Fitting an antibody to a helix-turn-helix regulator

A protein surface that mixes exposed aromatic rings with charged side chains poses an awkward chemical problem. Covering the rings releases ordered water, but covering a charge is costly unless the binder supplies a polar partner. Our target, a bacterial helix-turn-helix transcriptional regulator, has such a surface, and our binder is an antibody Fv. All structures and outcomes here are predictions from models, and none has been checked by experiment.

The target sequence: MDKEKLLKKFGEKVKLKRAELKLSQEELAFKCGFDRTYISLVERGLRNTSLSNLSILAEGLNTTISSLTEDL

The starting antibody: VH: QVQLQESGGGLVNLGGSMTLSCVASGFTFSKYAMSWVRQTPEKTLELVAAILARSGTTYYPDTLKGRVTISRDNAKKTLYLQMSSLNFEDTALYYCARIDADDANLDYWGQGTTVTVSS VL: DIELTQSPPSLPVSLGDQVSISCRSSQSLVAPSGVYFFHWYLQKPGQSPKLVIYKVSNRFSGVPDRFSGSGSGTDFTLKISRVAAEDLGLYFCSQTYRMNITFGSGTKLEIK

Binder residues are marked HC for heavy chain or LC for light chain, and unmarked residues belong to the target. Numbering is sequential along each chain and follows no antibody scheme. Each variant is built on the running best, initially the starting antibody, and compared with it.

We begin in CDR-L1 with LC p.Pro32Met, replacing a proline that rests against Phe34 and Tyr38. The variant is predicted to bind more weakly. Methionine touches the same rings and reaches Asp35, but LC Ser33 loses its hydrogen bond to Asp35 and LC Ala31 leaves Phe34. Proline's rigidity probably helps position its neighbours.

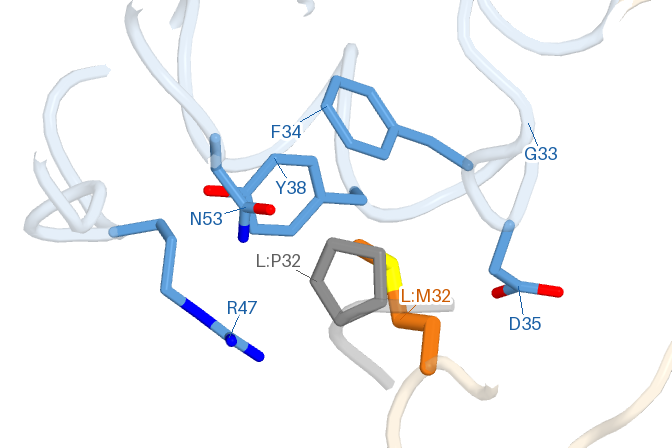
LC p.Pro32Met near Phe34, Asp35 and Tyr38, with the old side chain gray, the new one orange and target residues blue. These views use one predicted model apiece and draw its polar contacts as dashes; a bond that most other predictions lack is treated as absent in the text.

In CDR-H2, HC p.Arg54Gly changes a residue whose backbone hydrogen-bonds to Glu27. Predicted binding is much weaker, and no reliable bound arrangement emerges. Glycine can make backbone hydrogen bonds too, so the cost may come from a floppier loop or from losing a positive charge near an acidic patch.

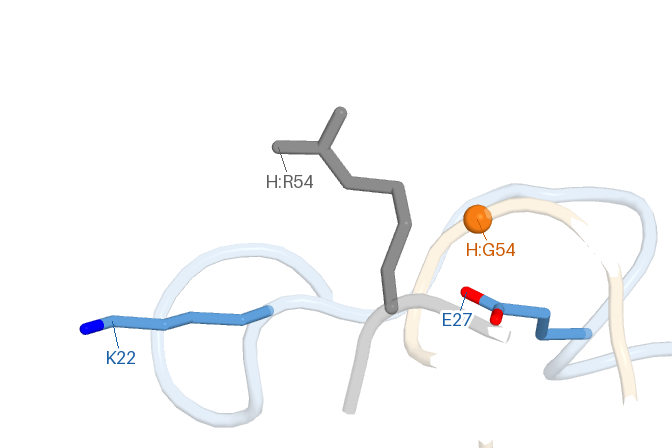
HC p.Arg54Gly with target Lys22 and Glu27.

Next door, HC p.Ala53Ser adds a hydroxyl to another residue that holds Glu27 through its backbone. Predicted binding is essentially unchanged, and the running best stays. Serine keeps the backbone bond and adds its own to Glu27, a gain that may only repay the cost of displacing water.

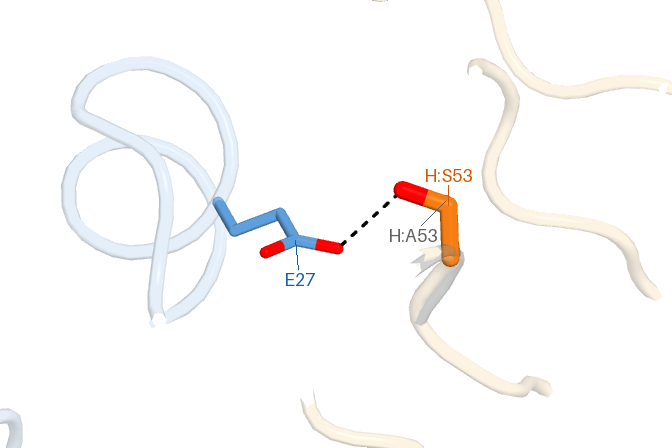
HC p.Ala53Ser beside target Glu27.

Two CDR-L3 edits come together in LC p.Arg98Ser and LC p.Ile101Phe. The arginine lies against Lys31, Cys32 and Ile56 and forms a salt bridge with Glu59, while the isoleucine only grazes Phe30. This variant is predicted to bind much more weakly, with no dependable placement on the target. Losing the salt bridge and crowding in a ring are both plausible causes, which the pair cannot separate.

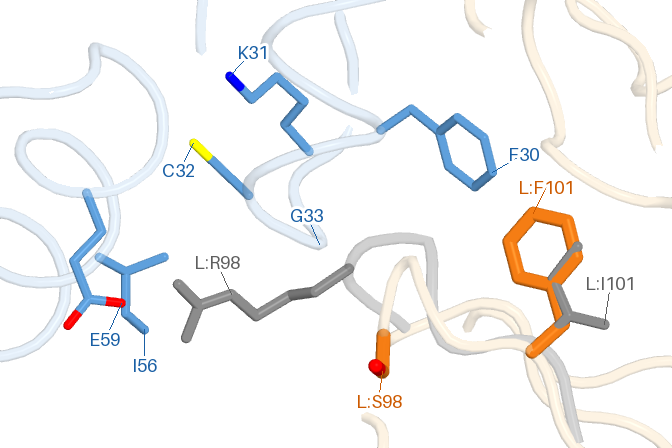
LC p.Arg98Ser and LC p.Ile101Phe laid onto the earlier design's pose, with target Phe30, Lys31, Cys32, Ile56 and Glu59.

LC p.Met99Leu alters a CDR-L3 residue that touches Phe30 and Lys31 and shares a backbone-to-backbone hydrogen bond with Phe30. The prediction is weaker binding. Leucine retains the packing on Phe30 but loses that bond and the Lys31 contact. Although the two side chains are similarly greasy, the branched one seems less able to settle here.

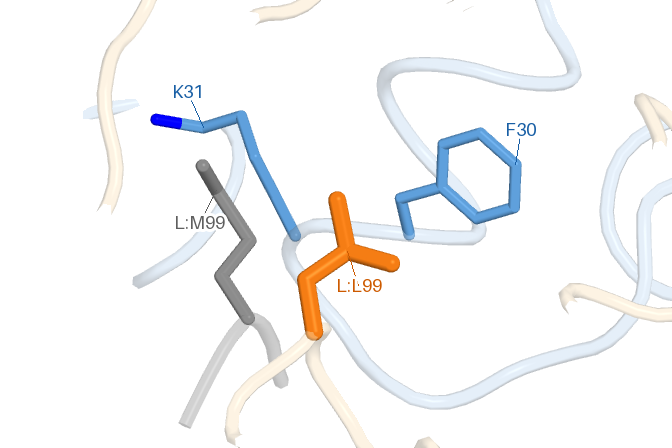
LC p.Met99Leu with target Phe30 and Lys31.

Back in CDR-L1, LC p.Ala31Ser replaces a methyl group that sits against Phe34. The variant is predicted to bind more tightly and becomes the running best. Serine stays on Phe34 and adds a hydrogen bond to Asp35. A small hydroxyl well placed for the carboxylate is the likely benefit, apparently outweighing the loss of the LC Met99 backbone bond to Phe30.

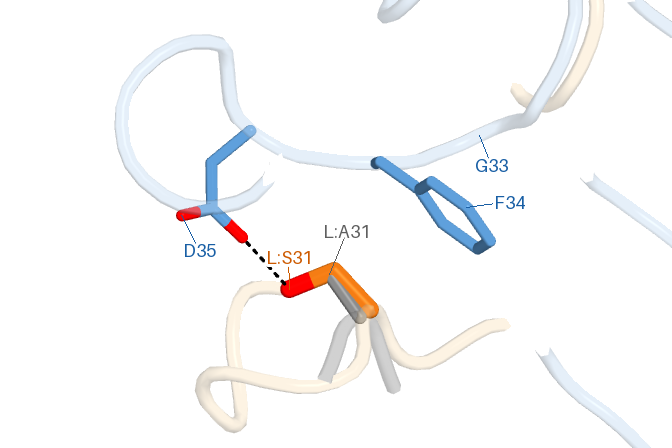
LC p.Ala31Ser with target Phe34 and Asp35.

HC p.Ala53Tyr puts a large ring where alanine offers only its backbone bond to Glu27. Tighter binding is predicted, so this edit joins LC Ser31 in the running best. Tyrosine preserves the backbone bond, lies against Glu27 and hydrogen-bonds to Ser24 and Glu26. Its length probably lets it reach partners that alanine and serine cannot. Nearby, HC Arg54 now meets Lys22, and HC Thr57 meets Lys31.

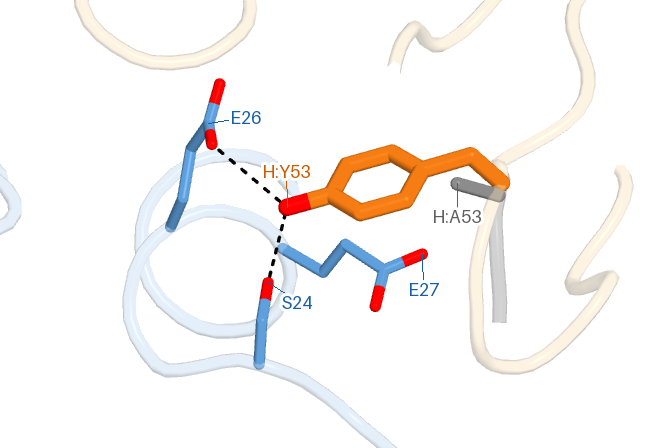
HC p.Ala53Tyr with target Ser24, Glu26 and Glu27.

The next variant combines HC p.Arg54Ala with LC p.Ser33Thr. The arginine touches Lys22, sits near the like-charged Arg18 and bonds to Glu27 through its backbone. The serine, in CDR-L1, engages Asp35 with both backbone and hydroxyl. Together the edits are predicted to weaken binding greatly. HC Ala54 keeps only the Glu27 bond, while LC Thr33 touches Phe34 and Tyr38 and keeps a side-chain bond to Asp35 but loses the backbone one. Either change could be responsible.

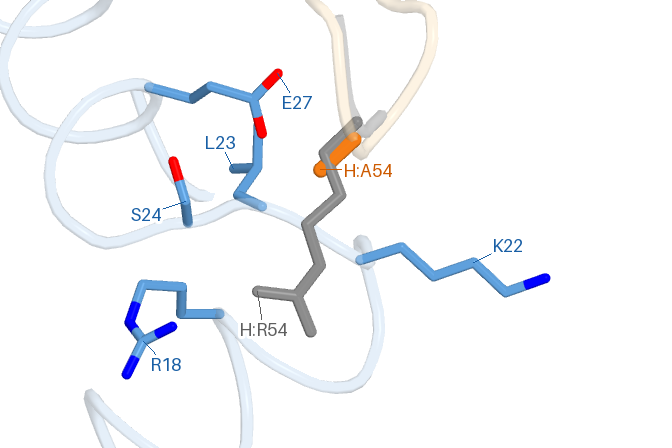
HC p.Arg54Ala from the paired variant, with target Arg18, Lys22 and Glu27.

HC p.Ala33Pro changes a CDR-H1 residue that has no lasting contact with the target. The variant is predicted to bind more weakly. Proline makes no steady contact either, yet backbone bonds from HC Ser55 to Glu27 and from HC Asp102 to Glu26 disappear. The effect is presumably indirect, through the shape of neighbouring loops.

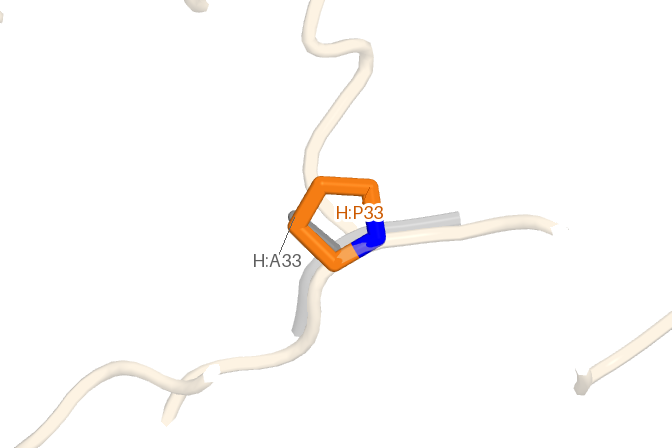
HC p.Ala33Pro, with no target residue close enough to be drawn.

Now HC p.Arg54Ala is tried alone, removing the side chain that lies on Lys22 near Arg18. Predicted binding is weaker, though the drop is smaller than with the pair, suggesting that LC Thr33 carries a cost of its own. The Glu27 backbone bond survives, but the Lys22 contact goes, and HC Thr57 leaves Lys31. Since glycine also fares poorly, arginine may help to seat this loop.

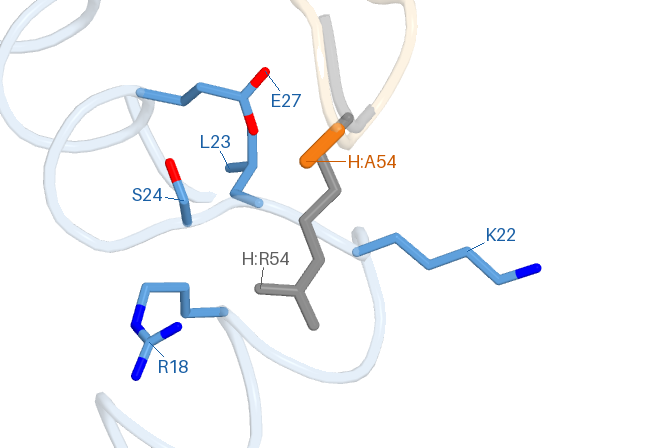
HC p.Arg54Ala as a single edit, with target Arg18, Lys22 and Glu27.

HC p.Leu52Phe and LC p.Pro32Leu enlarge a residue on each chain. The CDR-H2 leucine nestles against Glu27, Phe30 and Lys31, and the proline covers Phe34 and Tyr38 while its backbone bonds to Arg47. Much weaker binding is predicted, and the model cannot place the antibody with confidence. The ring may overfill a snug spot, or CDR-L1 may miss its proline, as it seems to with methionine.

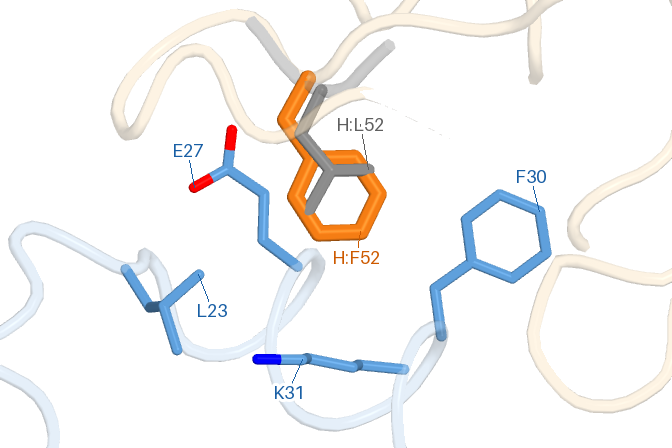
HC p.Leu52Phe from the paired variant, with target Glu27, Phe30 and Lys31.

With LC p.Ser33Leu, a hydrocarbon replaces the serine whose backbone and hydroxyl hold Asp35. This variant is predicted to bind far more weakly. Leucine reaches Phe34 and Tyr38 but makes no hydrogen bond to Asp35. Like threonine, it gains aromatic contact at the expense of polar bonding, which appears to be a poor trade here.

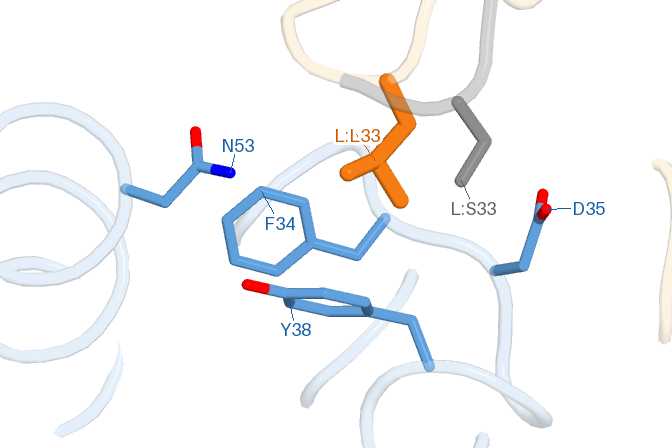
LC p.Ser33Leu with target Phe34, Asp35 and Tyr38, the old binder laid onto the new pose.

HC p.Tyr53Ala removes the ring that contacts Ser24, Glu26 and Glu27, while LC p.Thr96Val changes a CDR-L3 residue lying against Phe30. The pair is predicted to bind more tightly and becomes the running best. HC Ala53 keeps its backbone bond and LC Val96 stays on Phe30. HC Ala101 gains contact with Glu27, and LC Ser31 and LC Val35 close in on Asp35, although HC Arg54 loses its contacts. The result differs from the earlier running best with LC Ser31 only by the valine, which points to that edit as useful. A methyl in place of a hydroxyl plausibly suits the Phe30 ring. How tyrosine would fare alongside valine is untested.

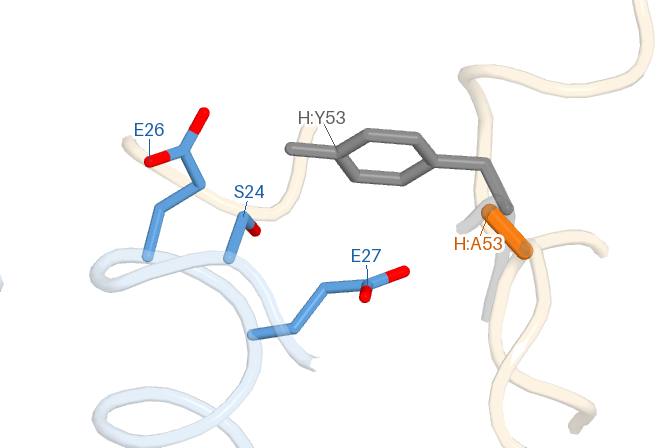
HC p.Tyr53Ala from the paired variant, with target Ser24, Glu26 and Glu27.

In CDR-H3, HC p.Ile99Lys replaces an isoleucine on Phe30, and HC p.Ala101Val enlarges an alanine against Glu26 and Glu27. Predicted binding falls sharply. Lysine still touches Phe30, while valine keeps Glu26 and loses Glu27. Burying a charge beside the ring could be costly, as could extra bulk beside the glutamates, and neither edit is tested alone.

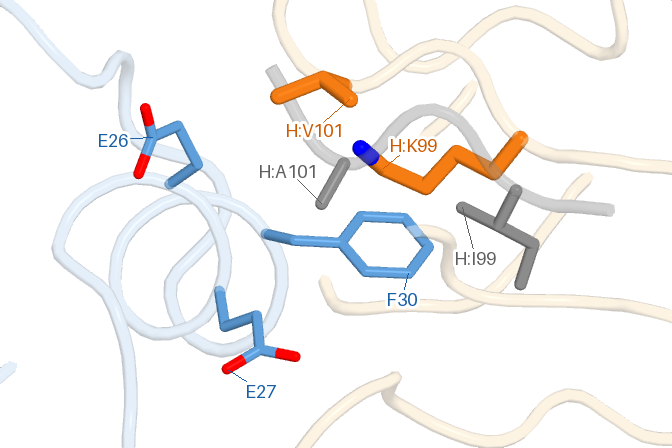
HC p.Ile99Lys and HC p.Ala101Val with target Glu26, Glu27 and Phe30.

HC p.Ala53Leu and HC p.Thr57Arg alter CDR-H2, where the alanine's backbone holds Glu27 and the threonine touches Lys31. The variant is predicted to bind much more weakly. Leucine keeps the backbone bond and leans on Glu27. Arginine leaves Lys31, bonds to the backbone of Leu21 and Lys22, and lies along Lys22 and Leu23. These new contacts do not explain the decline, though losses elsewhere, including LC Ser31 on Phe34, suggest a shifted fit.

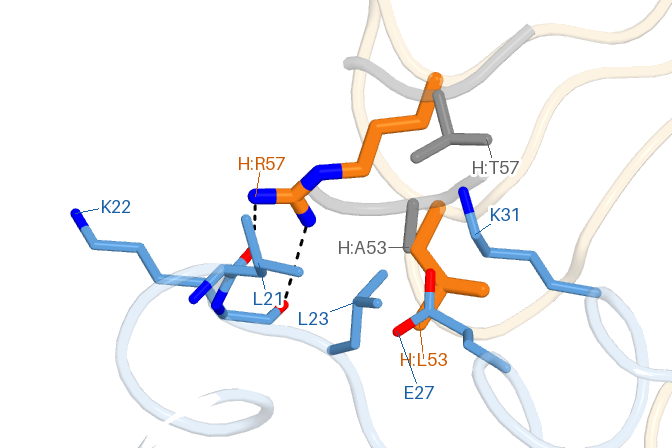
HC p.Ala53Leu and HC p.Thr57Arg with target Leu21, Lys22, Leu23, Glu27 and Lys31.

LC p.Tyr97Asp replaces a CDR-L3 ring that lies over Gly33. The prediction is far weaker binding. Aspartate finds no stable partner, and LC Ser31 loses its hold on Phe34 and Asp35. Glycine leaves the target backbone open to a flat ring, cover that a short, charged side chain probably cannot provide.

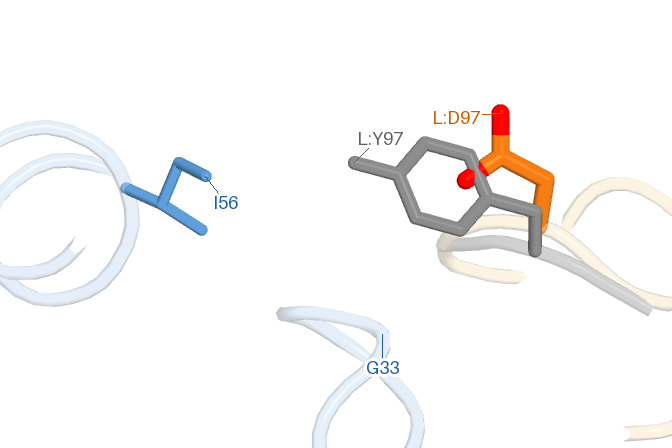
LC p.Tyr97Asp with target Gly33 and Ile56.

LC p.Arg98Thr shortens the residue that touches Cys32 and pairs with Glu59. Binding is predicted to be much weaker, with no convincing bound arrangement. Threonine has neither the reach nor the charge for the salt bridge. This single edit suggests that losing the arginine could also account for the earlier result with serine.

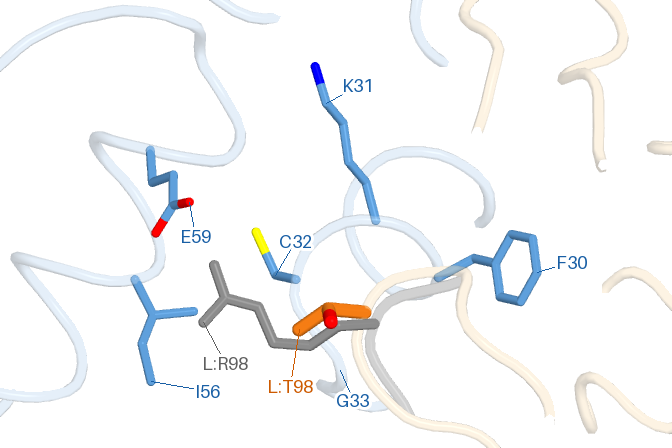
LC p.Arg98Thr with target Cys32, Ile56 and Glu59.

The best design overall carries LC p.Ala31Ser and LC p.Thr96Val, with the heavy chain back at its starting sequence. Its interface is modelled with confidence, and it is predicted to bind much more tightly than the starting antibody.

The final sequence: VH: QVQLQESGGGLVNLGGSMTLSCVASGFTFSKYAMSWVRQTPEKTLELVAAILARSGTTYYPDTLKGRVTISRDNAKKTLYLQMSSLNFEDTALYYCARIDADDANLDYWGQGTTVTVSS VL: DIELTQSPPSLPVSLGDQVSISCRSSQSLVSPSGVYFFHWYLQKPGQSPKLVIYKVSNRFSGVPDRFSGSGSGTDFTLKISRVAAEDLGLYFCSQVYRMNITFGSGTKLEIK

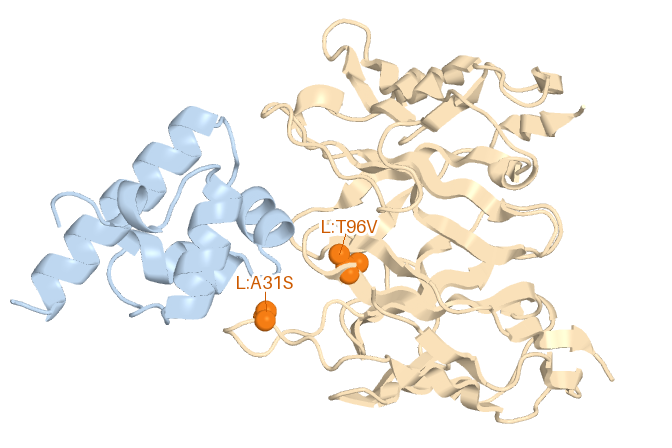
The whole final complex, with the target pale blue, the binder pale orange and side chains that differ from the start as orange spheres.

For this target, the predictions favor nonpolar cover around Phe30, supplied by HC Leu52, HC Ile99, HC Ala104, LC Val96 and the unbranched LC Met99. At Phe34, Asp35 and Tyr38 they favor a rigid LC Pro32 flanked by small hydrogen-bonding side chains, LC Ser31 and LC Ser33. Gly33 suits the ring of LC Tyr97, and Glu59 calls for the long, positive LC Arg98. HC Asp102 forms another modelled salt bridge, with Arg36, though no edit tests it. Glu27 takes a backbone bond from HC position 53, which accepts alanine, serine or tyrosine, and arginine is preferred at HC position 54.

The predictions argue against shortening either of those arginines, adding bulk at LC positions 32 and 33, branching LC position 99, putting an acid over Gly33 or placing proline at HC position 33. They favor small changes that match the local chemistry while preserving the loop shapes that support neighbouring contacts.